Student: What are the two sequences?

Tutor: The target is a DUF3990 domain-containing protein from Bacillus mycoides, possibly just one domain of it: MARLSEIISNTKYLDHLEISLYHGTNTYYLEYFKEHGIRRIDTEKPRDFGTGFYLTTNYWQALDYAKNYSISTYDPMVVCCFITLGDLRSFANHLLIDDYNDQWLETIVRGRCCDQDKPLHQEYDWIYGRCGDGKTYIFNRKLKECNDDHEKLLEIIQPSMLTPVQTFPHYEYDQLWVGSDEVIKKLKNTHIIYKKGVEEIEFTIPVQQ

The starting design is a 68-residue minibinder: DFDDIDDFDDFEELFDFFRKKLKGAKSPADREFYSIILDFLDFQGFHQGDAFFLRRRKRDIKELIAAR

Folding the sequences together gives this model.
């Protein structure tokens, strides 16, 4: 599978091409997105890259999350937006982590453990990486074994402990985390996709205006 | 020659079309161009199976061809 690092570096052909980005949620938030658009969201729960806004390049991933996030009253909903590869590359303060490696793991430890003290959004405009939230029980168990000392956690935790099974769809899941308002301003042509009952309803709404 | 793009019904057909173009390419410039299209389709196309997104990818490819 092609990696973001391979396509984003192609200034000859791909600079003006828009990539599709998706956010899985539910229709409880429909009026919120209509009113506010996409915004960086503070959260009390630990997340892989901490405070920010989480997108994926994978529509099926976003839909799967939306289905699991939905309750009986609210339907799954996918927020879709676009950014050019040129605009994405223009942000020098970014991390591009295509693989389940030590950098990926170190970044997740910082995002989950240090969001109040040393949040990633103060240093990076965007981060692209694999998802680590499928095995948070292993992460939390290892952190507890270290008495919540994330520096000691880094001595014992290995990328393989958080890596999804390679034959599962979750192995291909990714996230483009947005940490800054400047990246949000570059997101284009936002629209919302959702199902209602038996029939699917798709429509486009403007955001960030 | 690229008029066939609108006739494809899924990402596999679109991907295979450019795979055949790459295999038959006569110049380094054409091989580079087709390889980049395949890389982009593999990155974005594999994660989308809906007709809406297939139409979007076809448009993107046509824009790349026109801009060449």
């Amino acid at each position: 599978m092609a990696r973001l690092s391979e396509i984003i570096s192609n200034t000859k052909y791909l600079d003006h091409l828009e990539i599709s980005l998706y956010h899985g949620t539910n229709t409880y938030y429909l009026e919120y997105f209509k009113e506010h658009g996409i915004r960086r969201i503070d959260t009390e729960k630990p997340r892989d890259f901490g405070t920010g806004f989480y997108l994926t390049t994978n529509y099926w991933q976003a839909l799967d999350y939306a289905k699991n996030y939905s309750i009986s009253t609210y339907d799954p909903m996918v927020v879709c937006c676009f950014i050019t590869l040129g605009d994405l590359r223009s942000f020098a303060n970014h991390l591009l982590i295509d693989d389940y490696n030590d950098q990926w793991l170190e970044t997740i430890v910082r995002g989950r453990c240090c969001d109040q003290d040393k949040p990633l959004h103060q240093e990076y405009d965007w981060i692209y990486g694999r998802c680590g939230d499928g095995k948070t029980y292993i992460f939390n168990r290892k952190l507890k074994e270290c008495n919540d000392d994330h520096e000691k956690l880094l001595e014992i935790i290995q990328p393989s402990m958080l890596t999804p099974v390679q034959t599962f769809p979750h192995y291909e899941y990714d996230q483009l985390w947005v940490g800054s308002d400047e990246v949000i301003k570059k997101l284009k042509n936002t629209h919302i996709i959702y199902k209602k009952g038996v029939e699917e309803i798709e429509f486009t709404i403007p955001v960030q205006q | 020659d690229f008029d066939d793009i609108d006739d494809f019904d899924d990402f596999e057909e679109l991907f295979d079309f450019f795979r055949k173009k790459l295999k038959g390419a006569k110049s380094p410039a054409d091989r580079e161009f087709y390889s980049i299209i395949l890389d982009f389709l593999d990155f974005q196309g594999f994660h989308q199976g809906d007709a809406f997104f297939l139409r979007r990818r076809k448009r993107d490819i046509k824009e790349l061809i026109a801009a060449r």

Student: Where do they meet?

Tutor: The binder's third helix lies along the target's N-terminal region, including A2, I7, Y13 and L14. The following loop reaches target N58 and W60, and the fourth helix covers strands bearing E18, S20, Y22 and F82. All structures and binding effects here are computed, not measured. Each round is compared with the parent, the best design so far.

Student: What happens with G45K and E63K in the binder?

Tutor: The pair is predicted to be beneficial and becomes the parent. Loop residue G45 has no steady target contact, whereas K45 grazes target M1 and E172. Position 63, in the fourth helix, makes no lasting contact either way. Binder F43 also gains target I19 and Y128, and binder F46 reaches target N58. Added positive charge may suit the nearby acidic residues, but neither change can be credited alone.

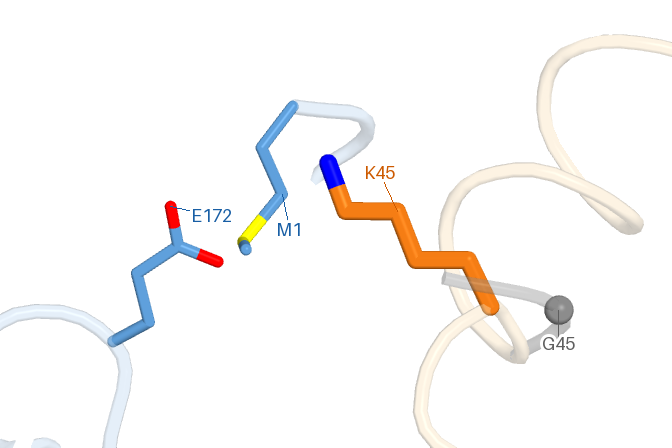
G45K beside target M1 and E172, with the old side chain gray, the new one orange and target residues blue. These views use one predicted model apiece and draw its polar contacts as dashes; the discussion ignores those that don't recur across predictions.

Student: And F33G with F46L?

Tutor: The modelled interface deteriorates sharply. In the third helix, F33 rests against target Y13, a contact glycine loses. In the loop, F46 touches target N58 and E172 and shares a backbone hydrogen bond with Y59, while L46 instead meets Y22 and bonds through its backbone to W60. Lost aromatic surface, a looser helix or the shifted loop could each contribute.

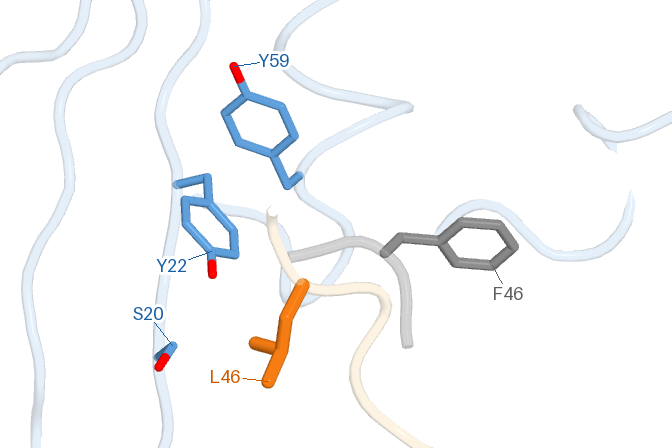
F46L near target S20, Y22 and Y59, with the old binder laid onto the new pose.

Student: What about F33M and F53K?

Tutor: They are strongly disfavored by the calculation, which can no longer place the binder reliably. In the parent, F33 contacts target Y13, and F53, in the fourth helix, covers target Y22, C80 and F82. Putting a charge on that largely nonpolar patch could be costly, but the two changes cannot be separated.

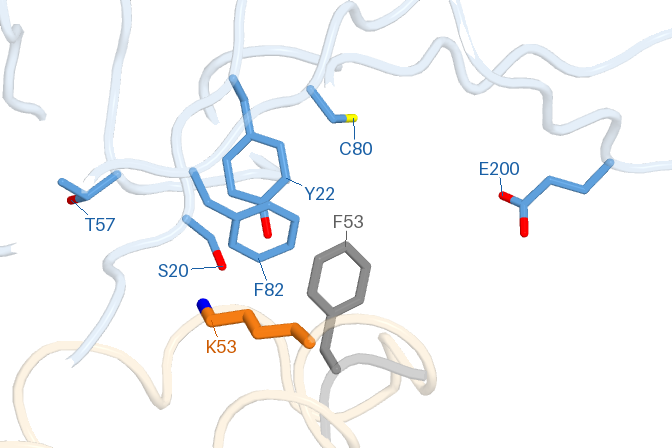
F53K with target S20, Y22, T57, C80, F82 and E200.

Student: How does K45F fare?

Tutor: The predicted effect is strongly negative, and the binding pose becomes uncertain. K45 only brushes target M1 and E172, so its contacts hardly explain so large an effect. Perhaps this loop position, next to a glutamate, suits a flexible cation better than a bulky ring.

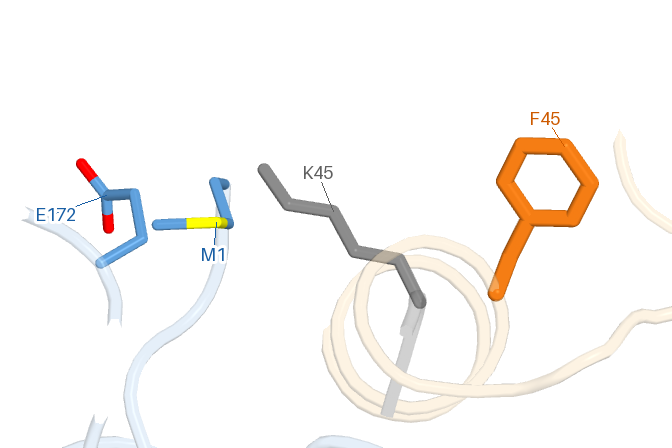
K45F near target M1 and E172.

Student: What do F43Y and F53V do together?

Tutor: They are predicted to be highly deleterious, leaving no trustworthy model of the complex. F43, in the third helix, nestles among target A2, R3, L4, I7, I19, T57 and Y128, where an extra hydroxyl might be hard to accommodate. Valine also offers less reach toward the target patch under F53. Either change, or both, could be responsible.

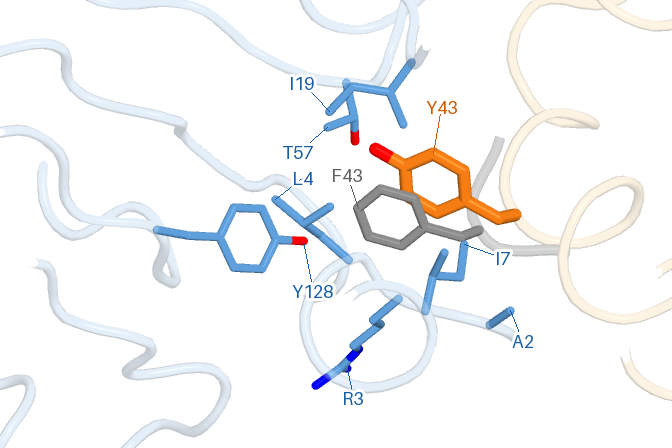
F43Y among target A2, R3, L4, I7, I19, T57 and Y128.

Student: And R59G in the fourth helix?

Tutor: That design is predicted to bind much more weakly. R59 forms a salt bridge with target E18, whereas glycine makes no steady contact. Binder F53 also comes away from target Y22, C80 and F82. Losing the charge pair while introducing a poor helix former plausibly unsettles this part of the interface.

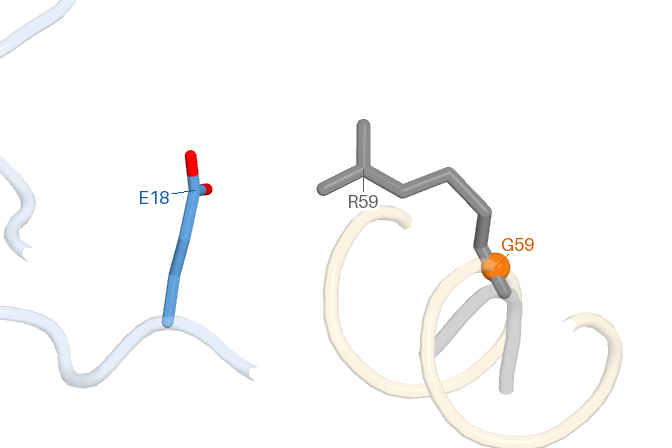
R59G beside target E18.

Student: What comes of I36A?

Tutor: The modelled interface improves, and A36 is carried forward. In the third helix, I36 touches target N10, Y13 and L14. Alanine keeps Y13 and L14, and binder E32 gains a hydrogen bond to Y13. A small side chain that favors helices may let this segment settle more comfortably against the target loop.

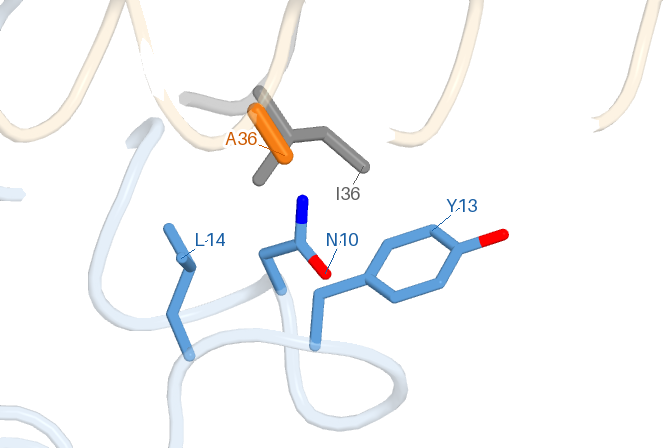
I36A with target N10, Y13 and L14.

Student: What about E32K with D60E?

Tutor: The calculation disfavors them heavily. E32, in the third helix, has a salt bridge to target K12 and a hydrogen bond to Y13. Lysine loses both and only skims N10 and Y13. In the fourth helix, D60 sits near the like-charged target E18, and E60 keeps that pairing while coming into direct contact. Binder F40 also loses target L14 and L85. Both changes look electrostatically awkward, though their shares are unknown.

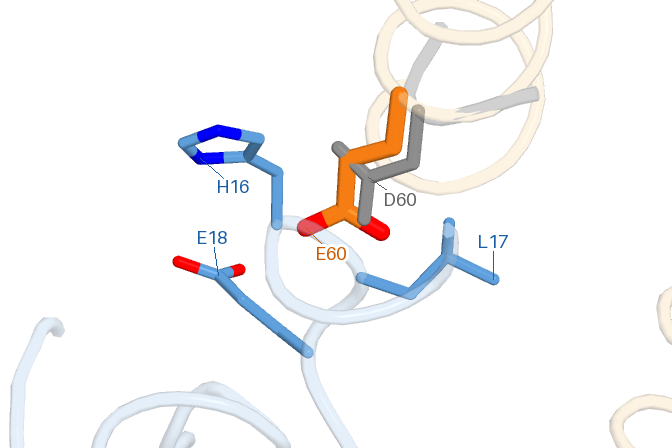
D60E near target H16, L17 and E18.

Student: And H47F in the loop?

Tutor: It is predicted to be roughly neutral, so the parent keeps H47. Histidine and phenylalanine both make only glancing contact with target Y22, Y59 and W60. The side chain seems too lightly engaged for a more hydrophobic ring to matter.

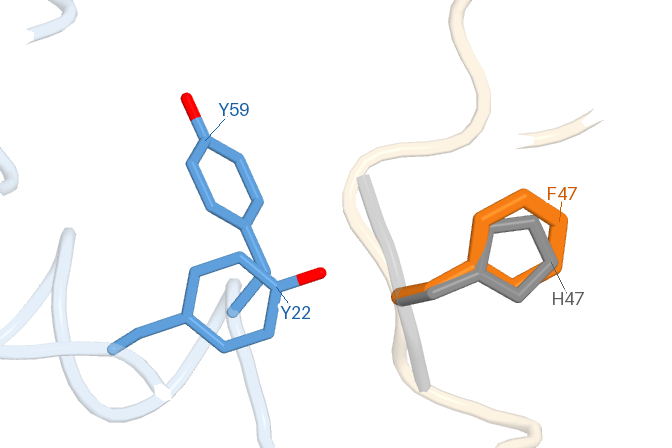
H47F beside target Y22 and Y59.

Student: What does A36L do?

Tutor: Its predicted effect is negative. Alanine lies against target Y13 and L14, but leucine touches N10 instead, and binder E32 loses its links to target K12 and Y13. New contacts by binder H47 and L64 apparently do not compensate. Since alanine is favored over both isoleucine and leucine, space here is probably limited.

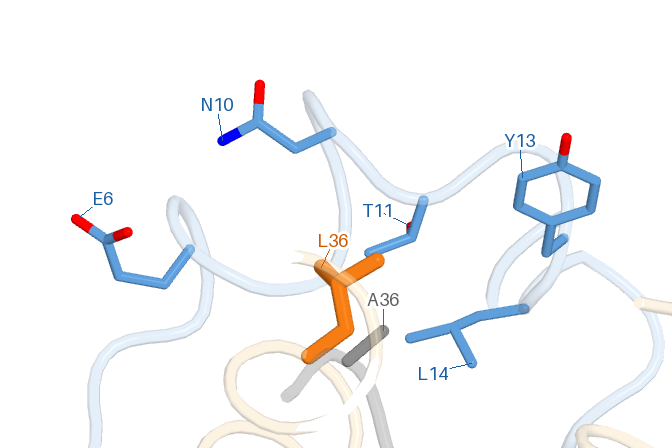
A36L with target E6, N10, T11, Y13 and L14.

Student: How about F43I?

Tutor: The binder is predicted to bind far more weakly. Isoleucine retains target A2, R3 and I7 but loses L4, I19, T57 and Y128. Farther along the helix, binder E32 loses its salt bridge to target K12, and F33 leaves Y13. Hydrophobicity alone seems insufficient, as this pocket appears to need the reach and flat shape of the ring.

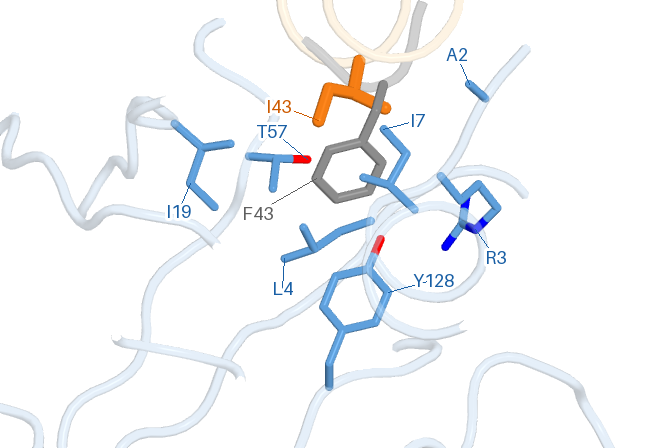
F43I among target A2, R3, L4, I7, I19, T57 and Y128.

Student: And F53L?

Tutor: It is favored by the calculation and joins the parent. F53 contacts target S20, Y22, C80 and F82, and leucine keeps only F82. Meanwhile, binder R56 gains a hydrogen bond to target N189, and the backbone of binder H47 bonds to target W60. Binder D50 is also no longer close to the like-charged target E202. The benefit may come from these adjustments, with leucine preserving some nonpolar contact.

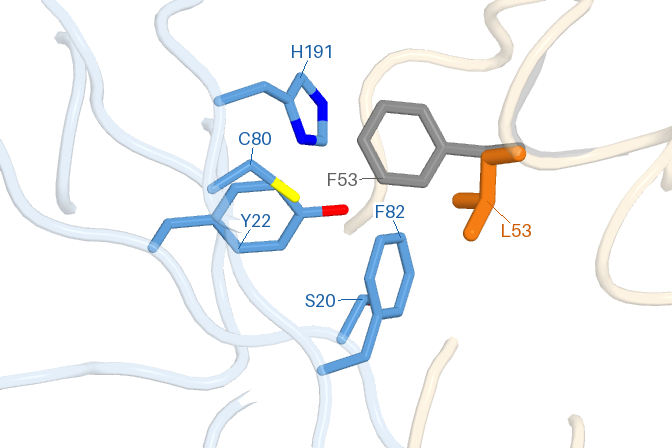
F53L with target S20, Y22, C80, F82 and H191.

Student: What happens with F43V?

Tutor: It is predicted to be severely deleterious. Valine still meets target A2, R3, L4, I7 and T57, but not I19 or Y128. Binder E32 again loses its salt bridge to target K12, and A36 loses L14. Both isoleucine and valine miss I19 and Y128, suggesting that filling that part of the pocket helps seat the whole helix.

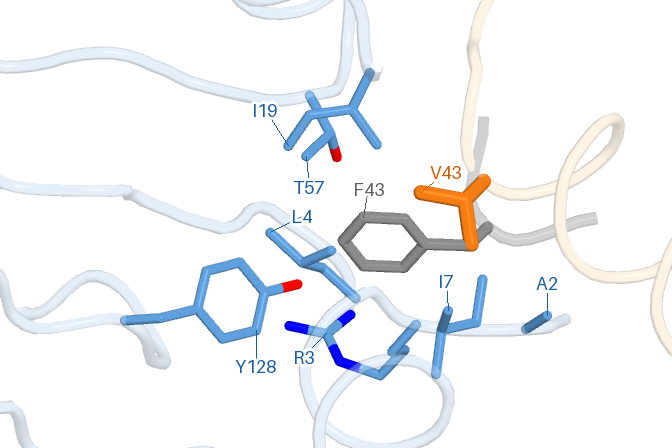
F43V among target A2, R3, L4, I7, I19, T57 and Y128.

Student: And H47P?

Tutor: The modelled interface deteriorates greatly. H47 makes a backbone hydrogen bond to target W60, whereas proline leans on Y59 and W60 without that bond. Binder Q44 also loses a hydrogen bond to target S20, and F43 loses Y128. Proline has no backbone NH and restricts the loop's shape. As phenylalanine is tolerated here, the backbone probably matters more than the side chain.

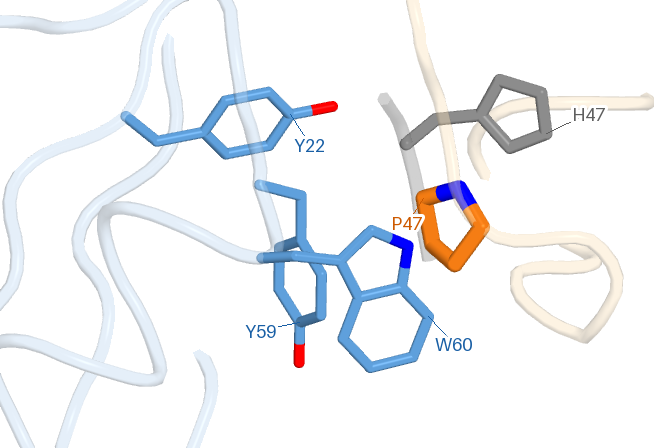
H47P beside target Y22, Y59 and W60.

Student: What about I37A in the third helix?

Tutor: The predicted effect is negative. I37 makes only marginal contact with target L14, and alanine makes no steady contact. Binder R56 loses contact with target N189, and R57 loses its hydrogen bond to the backbone of target E18. Those losses lie on the fourth helix, so I37 may support the binder's own fold, though the contacts do not establish that.

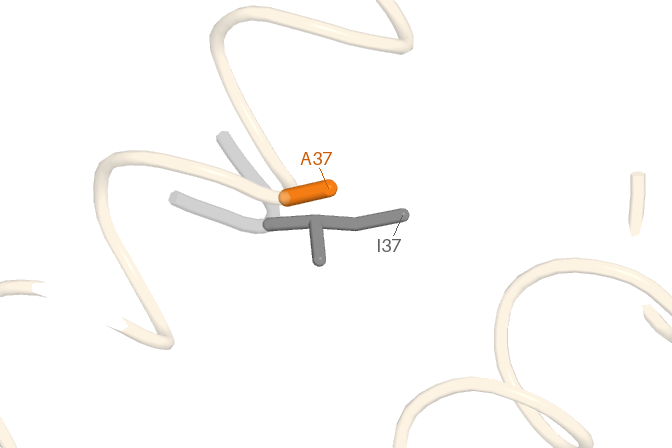
I37A, with no target residue near enough to be drawn.

Student: Which design comes out best overall?

Tutor: The one carrying I36A, G45K, F53L and E63K. It is predicted to bind much more tightly than the starting design, and its interface is modelled with confidence: DFDDIDDFDDFEELFDFFRKKLKGAKSPADREFYSAILDFLDFQKFHQGDAFLLRRRKRDIKKLIAAR

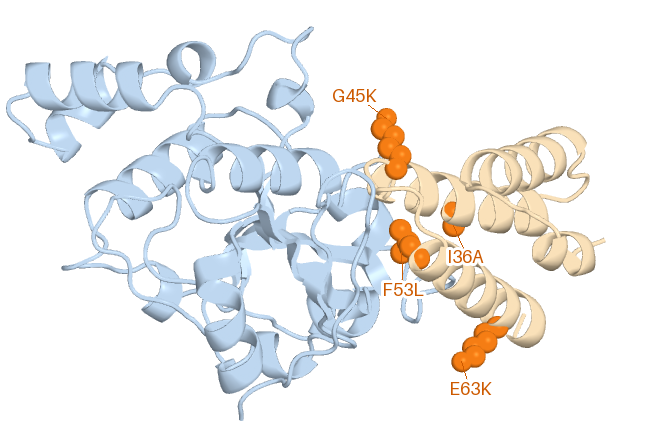
The final complex, with the target pale blue, the binder pale orange and side chains that differ from the start as orange spheres.

Student: So what does this target want from a binder?

Tutor: The predictions favor phenylalanine at binder position 43, reaching target I19 and Y128. They also favor a small alanine at 36 against target Y13 and L14, isoleucine over alanine at 37, and leucine at 53 against target F82. Around these, they favor R59 paired with target E18, and a loop with lysine at 45 and a backbone at 47 able to bond to target W60.

Binder E32 pairs with target K12, F33 rests on Y13, and F46 on N58 and E172. These look worth keeping, although they are only changed in pairs. Binder F40 adds hydrophobic contact and Q44 hydrogen bonds to target S20, but neither is varied.

The predictions argue against smaller aliphatic residues at 43, bulk at 36, phenylalanine at 45, proline at 47 and glycine at 59.